# Questions at the interface: a minibinder against an XRE-family transcriptional regulator

The target is a DNA-binding transcriptional regulator of the XRE family, from Actinomycetes. Its sequence is: MRTISMQWNLRQVMADRGLFQTSQLLPLLEERGIHLTREHVYRLVTKPPQRLNTDVFVALCDALGCTPNDLVVPVVEQRPAAKTGTTDSGPKIGSLRPVRAKVRRPDGA

The binder is a minibinder of 76 residues. Its starting sequence is: SSEEEVEEFKKLLKRNWSEIMKYVEEKLEKNGKEDELEKILIKVDDLIDKYQEIAKKKGGKEAFKEFLKEIEELLQ

## The site and the two helices that meet it

Where does the binder sit? On a patch of the target made of helix residues Arg11, Gln12, Ala15, Asp16, Thr22, Ser23, Glu39, Tyr42, Arg43, Val45 and Thr46, with Phe20 and Gln21 in a loop. Two binder helices do the work. In helix 1, Leu13, Lys14 and Trp17 lean on Phe20, while Met21 and Glu25 reach Arg11. In helix 2, Leu37, Glu38, Leu41 and Ile42 cover Tyr42, Arg43 and Thr46, and Asp45, Ile48 and Asp49 meet the stretch from Phe20 to Ser23.

How is each change judged? By computation alone: the structures are models, and every shift in binding is a prediction that nobody has checked at the bench.

## The Gln21 loop and the Thr46 helix

Asp49, near the end of the binder's helix 2, hydrogen-bonds to the target's Gln21. D49N keeps the shape and removes the charge. Would this design bind the target better or worse than the starting one?

Neither; the prediction is about the same, and the starting design remains the best so far. Asn49 still hydrogen-bonds to Gln21. Presumably the bond needs a polar side chain here, not a negative one.

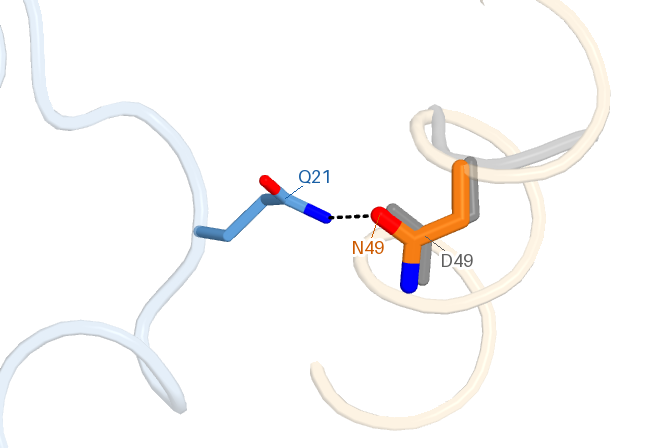
Close-up of D49N with the target's Gln21, the old side chain in gray, the new one in orange and the target in blue. Dashes in these pictures mark polar contacts in a single prediction; the discussion ignores those that don't recur across predictions.

Leu37 and Leu41 sit one turn apart on helix 2. Both pack on the target's Thr46, and Leu41 also touches Tyr42. Tighter or looser binding after L37E and L41E together?

Looser, and by a wide margin, in the model's estimate; the starting design stays in place. Glu37 gains a salt bridge with Lys47, and Glu41 gains one with Arg11 plus a hydrogen bond to Thr22. Meanwhile the binder's Met21 and Glu25 lose their contacts with Arg11. The likely reason is that the new charge pairs don't repay the loss of two greasy side chains, though the design can't say which substitution costs more.

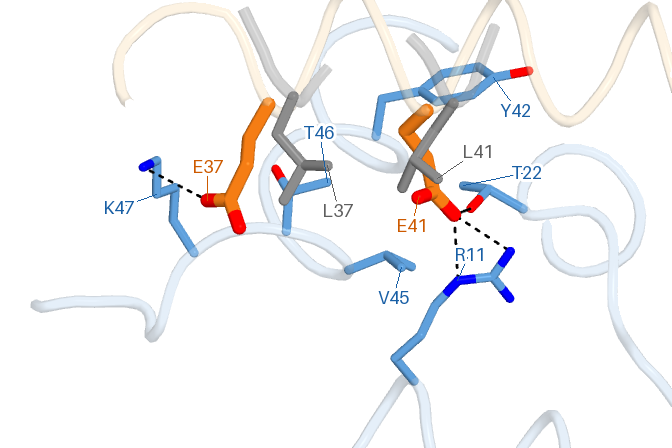
Close-up of L37E and L41E with the target's Arg11, Thr22, Tyr42, Val45, Thr46 and Lys47.

## Between Arg11 and Arg43

Met21, on the binder's helix 1, packs on the target's Arg11. M21W puts a large aromatic ring in its place. We are deciding which designs to keep, so may I ask whether this one should bind worse than the best so far?

No, it is expected to bind better, and it becomes the best design so far. Trp21 packs on Arg11 as Met21 did. Elsewhere, Lys10 now packs on Phe20, Lys14 on Asp16 and Leu41 on Thr22. A plausible reason is that the broad ring offers Arg11 more surface, and flat aromatic rings commonly pair well with arginine.

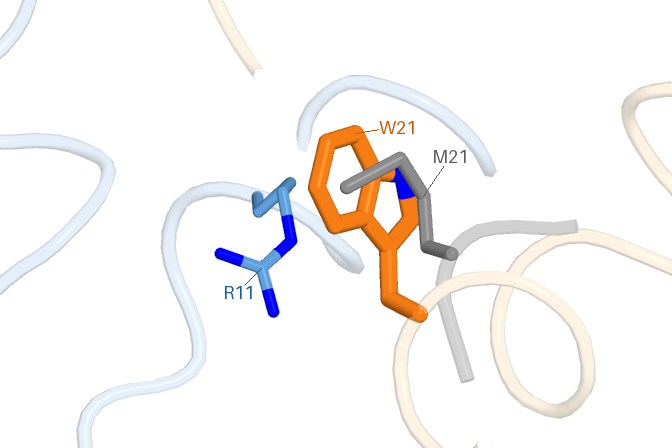
Close-up of M21W with the target's Arg11.

Glu38, on helix 2, packs on the target's Tyr42 and Arg43. E38I swaps its acid for a greasy, branched side chain. What is the expected binding outcome?

Probably unchanged binding, so the design carrying Trp21 stays the best. Ile38 packs on Arg43 but no longer on Tyr42. Glu38 made no salt bridge with Arg43 in this model, which may be why losing its charge costs so little.

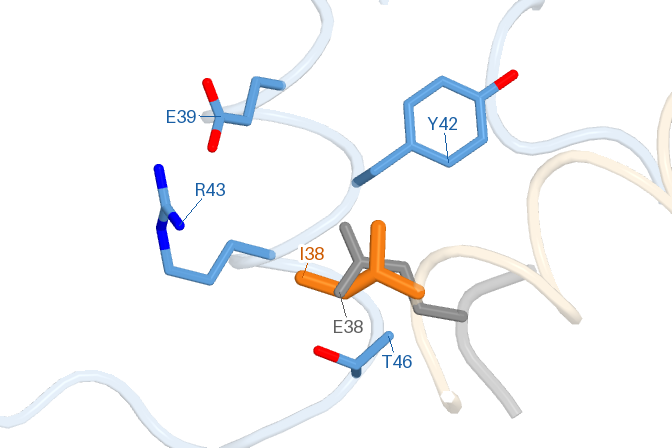
Close-up of E38I with the target's Glu39, Tyr42, Arg43 and Thr46.

Lys14, on helix 1, packs on the target's Asp16 and Phe20, and its side chain hydrogen-bonds to the backbone of Asp16. Leu37, on helix 2, packs on Thr46. K14E and L37V are made together. Would the result bind better or worse than the best design so far?

Worse, by prediction, and the best design is unchanged. Glu14 keeps only Phe20, while Val37 still packs on Thr46. One inference is that a negative side chain is poorly suited to a spot beside Asp16, which is negative too. Val37 is also smaller than leucine, however, and the two effects are not separated.

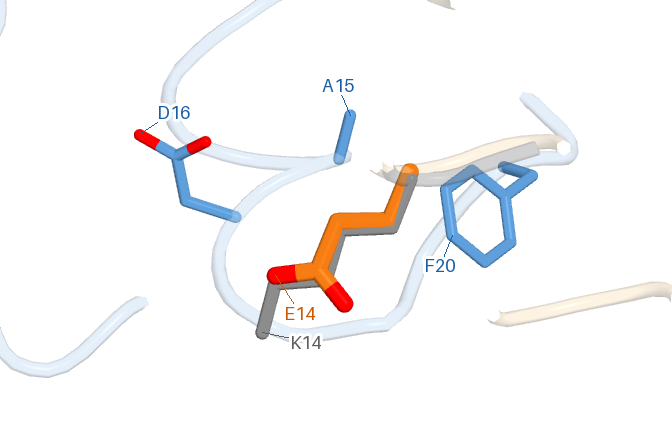
Close-up of K14E with the target's Ala15, Asp16 and Phe20.

Leu41 and Ile42 are neighbors on helix 2. Leu41 packs on the target's Thr22, Tyr42, Val45 and Thr46, and Ile42 on Tyr42. Tighter or looser binding after L41D and I42M?

Tighter, according to the prediction, and this pair is carried forward into a new best design. Asp41 forms a salt bridge with Arg11 and a hydrogen bond to Thr22, and keeps its packing on Tyr42 and Thr46. Met42 still packs on Tyr42, while Glu25 gives up its salt bridge with Arg11. Asp41's charge suits Arg11, but that can't be the whole story, because Glu41 made the same pairing in a design predicted to be much weaker. Credit belongs to the pair.

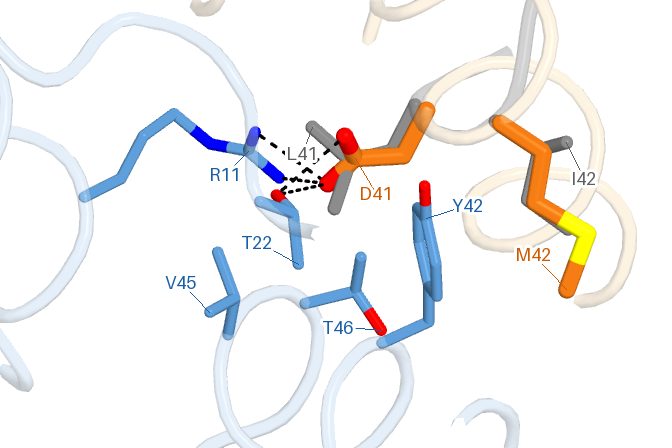
Close-up of L41D and I42M with the target's Arg11, Thr22, Tyr42, Val45 and Thr46.

## Phe20, Glu39 and the middle of helix 2

Lys10, near the start of helix 1, packs on the target's Phe20. Glu38 packs on Arg43 and Thr46 but lies close to Glu39, a like charge. The next design has K10Y and E38K. As we choose what to keep, should we expect it to bind worse than the best so far?

No, about the same is the forecast, and the best design stands. Tyr10 still packs on Phe20. Lys38 forms a salt bridge with Glu39 and packs on Glu39, Tyr42 and Arg43, but now sits near Arg43's positive charge. It seems that one awkward pairing of like charges is exchanged for another.

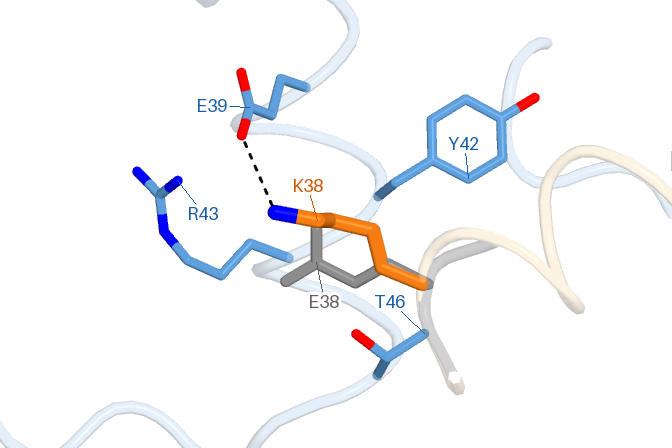
Close-up of E38K with the target's Glu39, Tyr42, Arg43 and Thr46.

Leu13, on helix 1, packs on the target's Phe20. Ser18, further along the same helix, makes only slight contact with Gln12. What is the expected outcome of L13K with S18D?

Probably much diminished binding; the best design is kept. The modelled binder shifts on the target. Lys13 hydrogen-bonds to Gln50 instead of covering Phe20, and Asp18 finds no lasting partner. Lys10 loses Phe20, and Lys14 loses Asp16. The likely reason is that a charged side chain is a poor replacement for a greasy one against an aromatic ring. Ser18 had little contact to lose, but its substitution can't be ruled out as a cause.

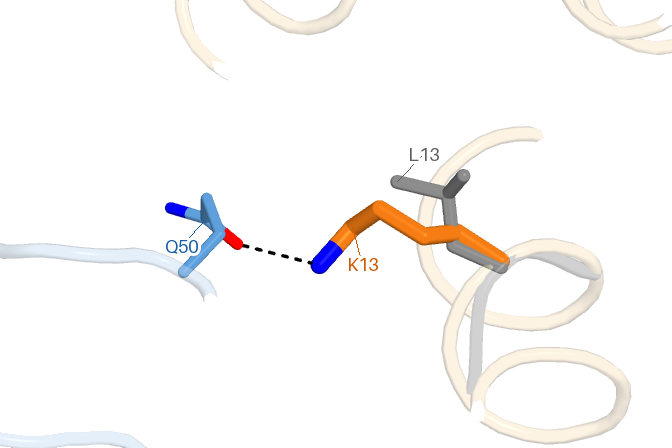
Close-up of L13K with the target's Gln50, the old binder laid onto the new pose.

Asp41 pairs with the target's Arg11, hydrogen-bonds to Thr22, and packs on Tyr42 and Thr46. D41I, made alone, removes its charge. Would this design bind better or worse than the best so far?

Neither; the predicted binding is about the same, and Asp41 stays in the best design. Ile41 packs on Tyr42, Val45 and Thr46. The pose shifts: Trp17 packs on Gln12 and hydrogen-bonds to the backbone of Arg11, and Glu25 regains its salt bridge with Arg11. The inference is that greasy packing here can stand in for Asp41's polar contacts.

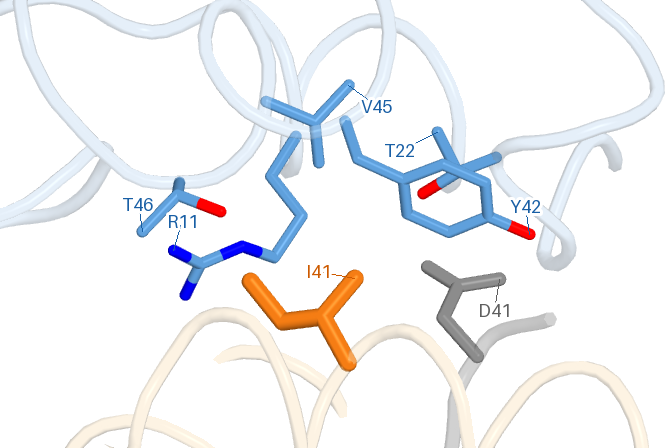
Close-up of D41I with the target's Arg11, Thr22, Tyr42, Val45 and Thr46.

## From Phe20 to Ser23, and across to Tyr42

Asp45, on helix 2, is the busiest residue in the interface. Its side chain hydrogen-bonds to the backbone of the target's Thr22 and Ser23, and to the side chains of Ser23 and Tyr42. Its own backbone bonds to Gln21, and it packs on Gln21, Thr22 and Tyr42. D45Y comes together with L13V, which trims the leucine on Phe20. Tighter or looser binding?

Much looser, the model predicts, and the best design holds. No reliable placement of the binder emerges, so there are no new contacts to read. Tyrosine is bulkier than aspartate and lacks its charge, a probable handicap where Asp45 made so many polar contacts. The share owed to Val13 is unknown.

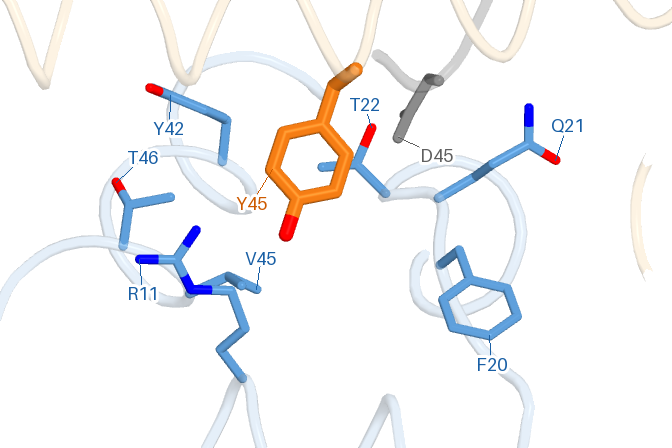
Close-up of D45Y with the target's Arg11, Phe20, Gln21, Thr22, Tyr42, Val45 and Thr46.

Ile48, a turn after Asp45, packs on the target's Phe20 and Gln21. I48P puts a proline within helix 2. If we are deciding what to keep, should this design bind worse than the best so far?

Yes, far worse by prediction, so the best design is retained. Pro48 still packs on both Phe20 and Gln21, and the only listed loss is Asp45's packing on Thr22. Contacts alone therefore don't explain the size of the drop. Proline is well known for disturbing helices, and that is the likelier cause.

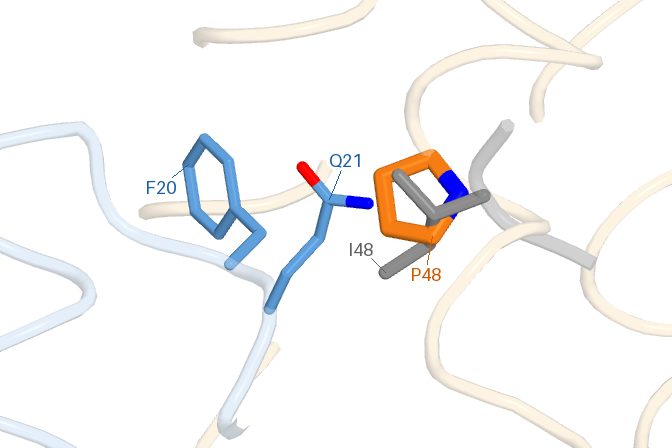
Close-up of I48P with the target's Phe20 and Gln21.

L13Y gives helix 1 a polar aromatic ring where Leu13 covers the target's Phe20. D45T gives helix 2 a small, neutral side chain in place of the Asp45 that bonds to Thr22, Ser23 and Tyr42. What binding outcome is expected?

Probably severely diminished binding, and the best design does not change. Again the model reaches no trustworthy pose. Thr45 can still form hydrogen bonds, but it is shorter than aspartate and uncharged, which may leave it unable to replace that network. The two substitutions can't be judged apart.

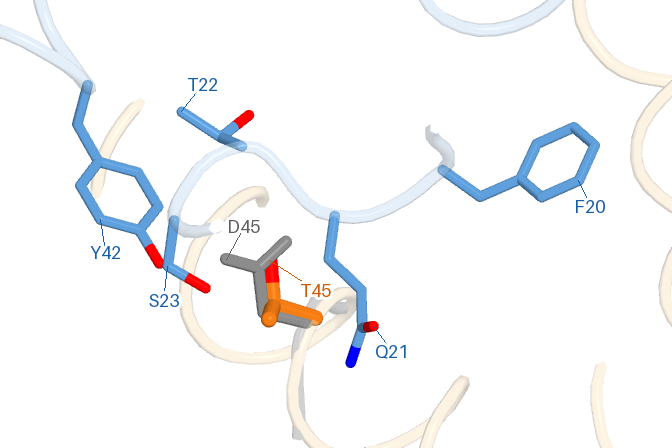
Close-up of D45T with the target's Phe20, Gln21, Thr22, Ser23 and Tyr42, the variant laid onto the earlier design's pose.

Met42, on the binder's helix 2, packs on the target's own Tyr42. M42Y is a single substitution that would set one tyrosine against another. Would it bind better or worse than the best design so far?

Worse, the computation suggests, and Met42 remains. The binder's new tyrosine packs on the target's Arg38 and Tyr42, but the pose shifts and Ile48 loses Phe20. Perhaps the bulkier, more rigid ring gains its contacts at the expense of a neighbor's.

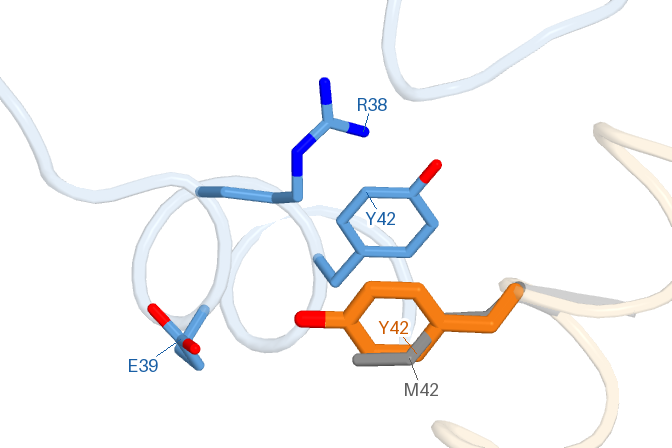
Close-up of M42Y with the target's Arg38, Glu39 and Tyr42, the old binder laid onto the new pose.

D45E keeps the charge of Asp45, with its many bonds to the target's Thr22, Ser23 and Tyr42, but lengthens the side chain. L13Q makes the residue on Phe20 polar. Tighter or looser binding after both?

Far looser, in the prediction, and the best design stays. Gln13 still packs on Phe20. Glu45 keeps its bonds to the backbone of Thr22 and Ser23 and adds a salt bridge with Arg38, but loses Tyr42. The pose shifts, and Leu37 and Glu38 come away from Thr46, although Glu38 gains a salt bridge with Arg43. So many contacts survive that they don't account for so large a loss; the extra length of Glu45 may be part of it.

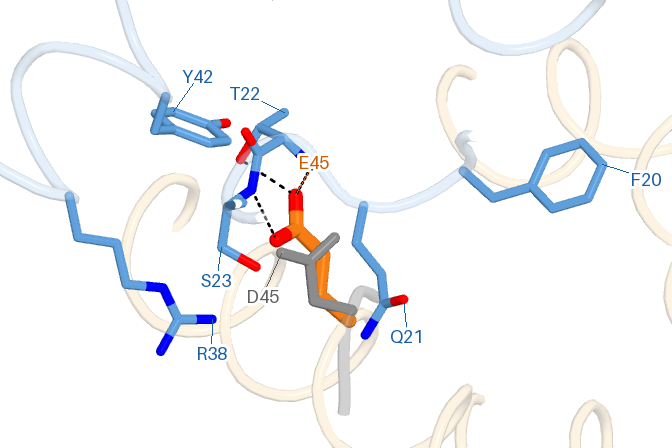
Close-up of D45E with the target's Phe20, Gln21, Thr22, Ser23, Arg38 and Tyr42.

## Helix 3, and back to Phe20 and Thr46

Lys69 is on the binder's helix 3 and has no lasting contact with the target. K69E reverses its charge. For the purpose of keeping or dropping it, should this design bind worse than the best so far?

No, about the same is expected, and the best design carries on as it was. Glu69 touches nothing on the target either. With no partner nearby, the change of charge probably has little to act on.

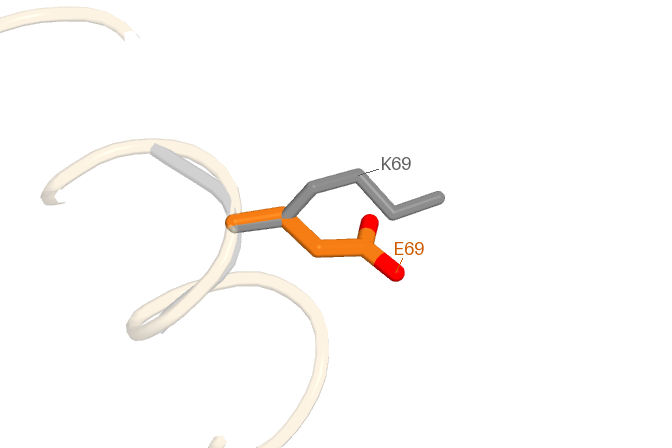
Close-up of K69E, where no target residue is close enough to be drawn, with the old binder laid onto the new pose.

L13T replaces the leucine on the target's Phe20 with a small polar residue, and D45F replaces the aspartate bonded to Thr22, Ser23 and Tyr42 with a greasy ring. What is the expected outcome?

Probably greatly diminished binding; the best design is untouched. The model offers no dependable pose, so new contacts can't be described. Phe45 has no polar group on its side chain to replace Asp45's hydrogen bonds, which is a likely part of the trouble, with Thr13 a possible contributor.

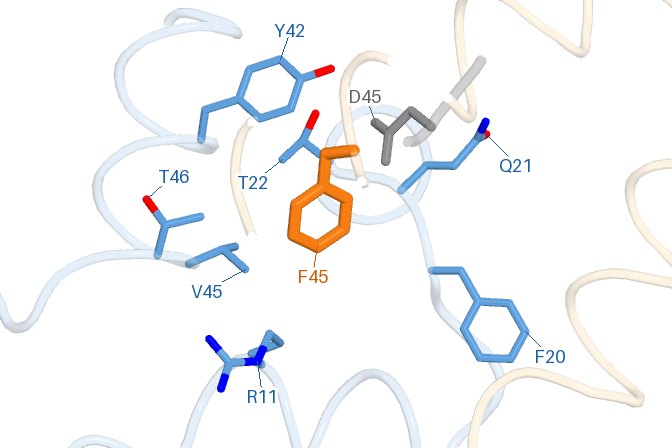
Close-up of D45F with the target's Arg11, Phe20, Gln21, Thr22, Tyr42, Val45 and Thr46.

D45G strips away the Asp45 side chain altogether, and I48T shortens the greasy residue that packs on the target's Phe20 and Gln21. Would this design bind better or worse than the best so far?

Worse, as predicted, and the best design is kept. Gly45 retains only its backbone bond to Gln21, and Thr48 packs on Phe20 alone. In the shifted pose, Ser18 gains a backbone bond to Gln12, while Lys14 loses its bond to the backbone of Asp16. The plain inference is that the missing side-chain contacts weaken the interface, with the blame shared between two positions.

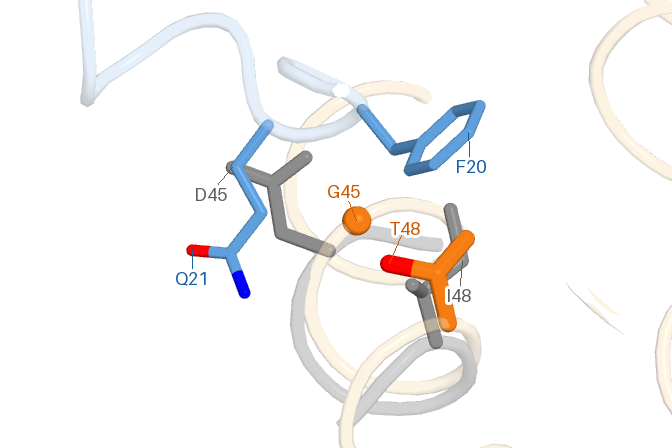
Close-up of D45G and I48T with the target's Phe20 and Gln21, the old binder laid onto the new pose.

L13D places a negative charge where Leu13 packs on the target's Phe20, and L37F enlarges the residue that packs on Thr46. Tighter or looser binding?

Much looser, by the model's reckoning, and the best design is still the one with Trp21, Asp41 and Met42. No credible pose is found. A charged Asp13 is a poor match for Phe20's greasy ring, but Phe37 could also contribute.

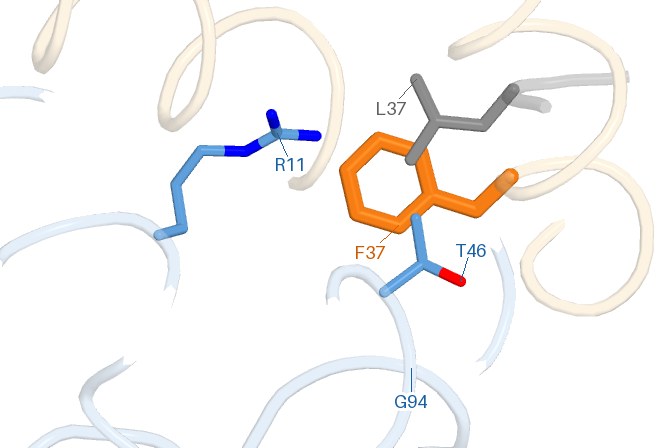
Close-up of L37F with the target's Arg11, Thr46 and Gly94.

## The whole interface

Which design is best overall? The one that joins M21W with the pair L41D and I42M. It is predicted to bind far better than the starting design, with a confidently modelled interface. Its sequence is: SSEEEVEEFKKLLKRNWSEIWKYVEEKLEKNGKEDELEKIDMKVDDLIDKYQEIAKKKGGKEAFKEFLKEIEELLQ

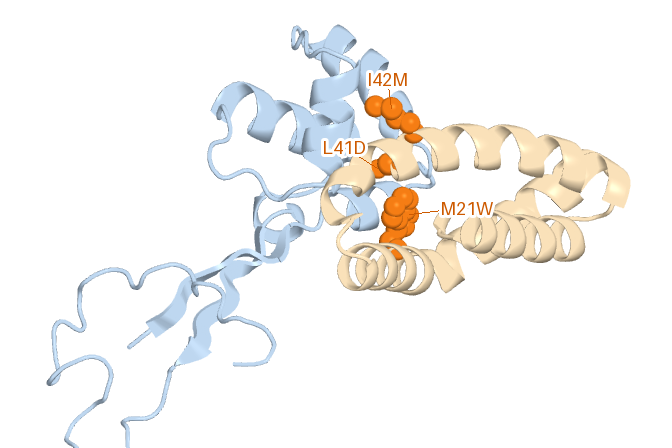
The whole final complex, with the target in pale blue, the binder in pale orange and the side chains that differ from the start as orange spheres.

## What this target wants from a binder

Which positions carry the interface? The predictions favor a greasy residue at 13 against the target's Phe20. Every design that replaces Leu13 is predicted to be far weaker, but each also carries another substitution, so this is a strong hint and not proof. They also favor aspartate at 45, facing Thr22, Ser23 and Tyr42, with the same caution: it was never changed alone. At 48, a greasy side chain that suits a helix looks sensible, and proline should be avoided.

What belongs opposite Arg11 and Tyr42? Tryptophan at 21 is the clearest single gain, against Arg11. Position 42 favors methionine over tyrosine. Position 41 accepts aspartate or isoleucine about equally in the final setting, so a charge there is an option and not a requirement. Glutamate at 41 appeared only beside L37E, in a design that fared badly.

Where is there freedom? Position 49 seems to need only a polar partner for Gln21, position 38 tolerates varied side chains, and position 69 lies away from the target. At 14, lysine looks safer than glutamate near Asp16, and at 37 leucine is the safest choice on Thr46, though neither position was tested alone.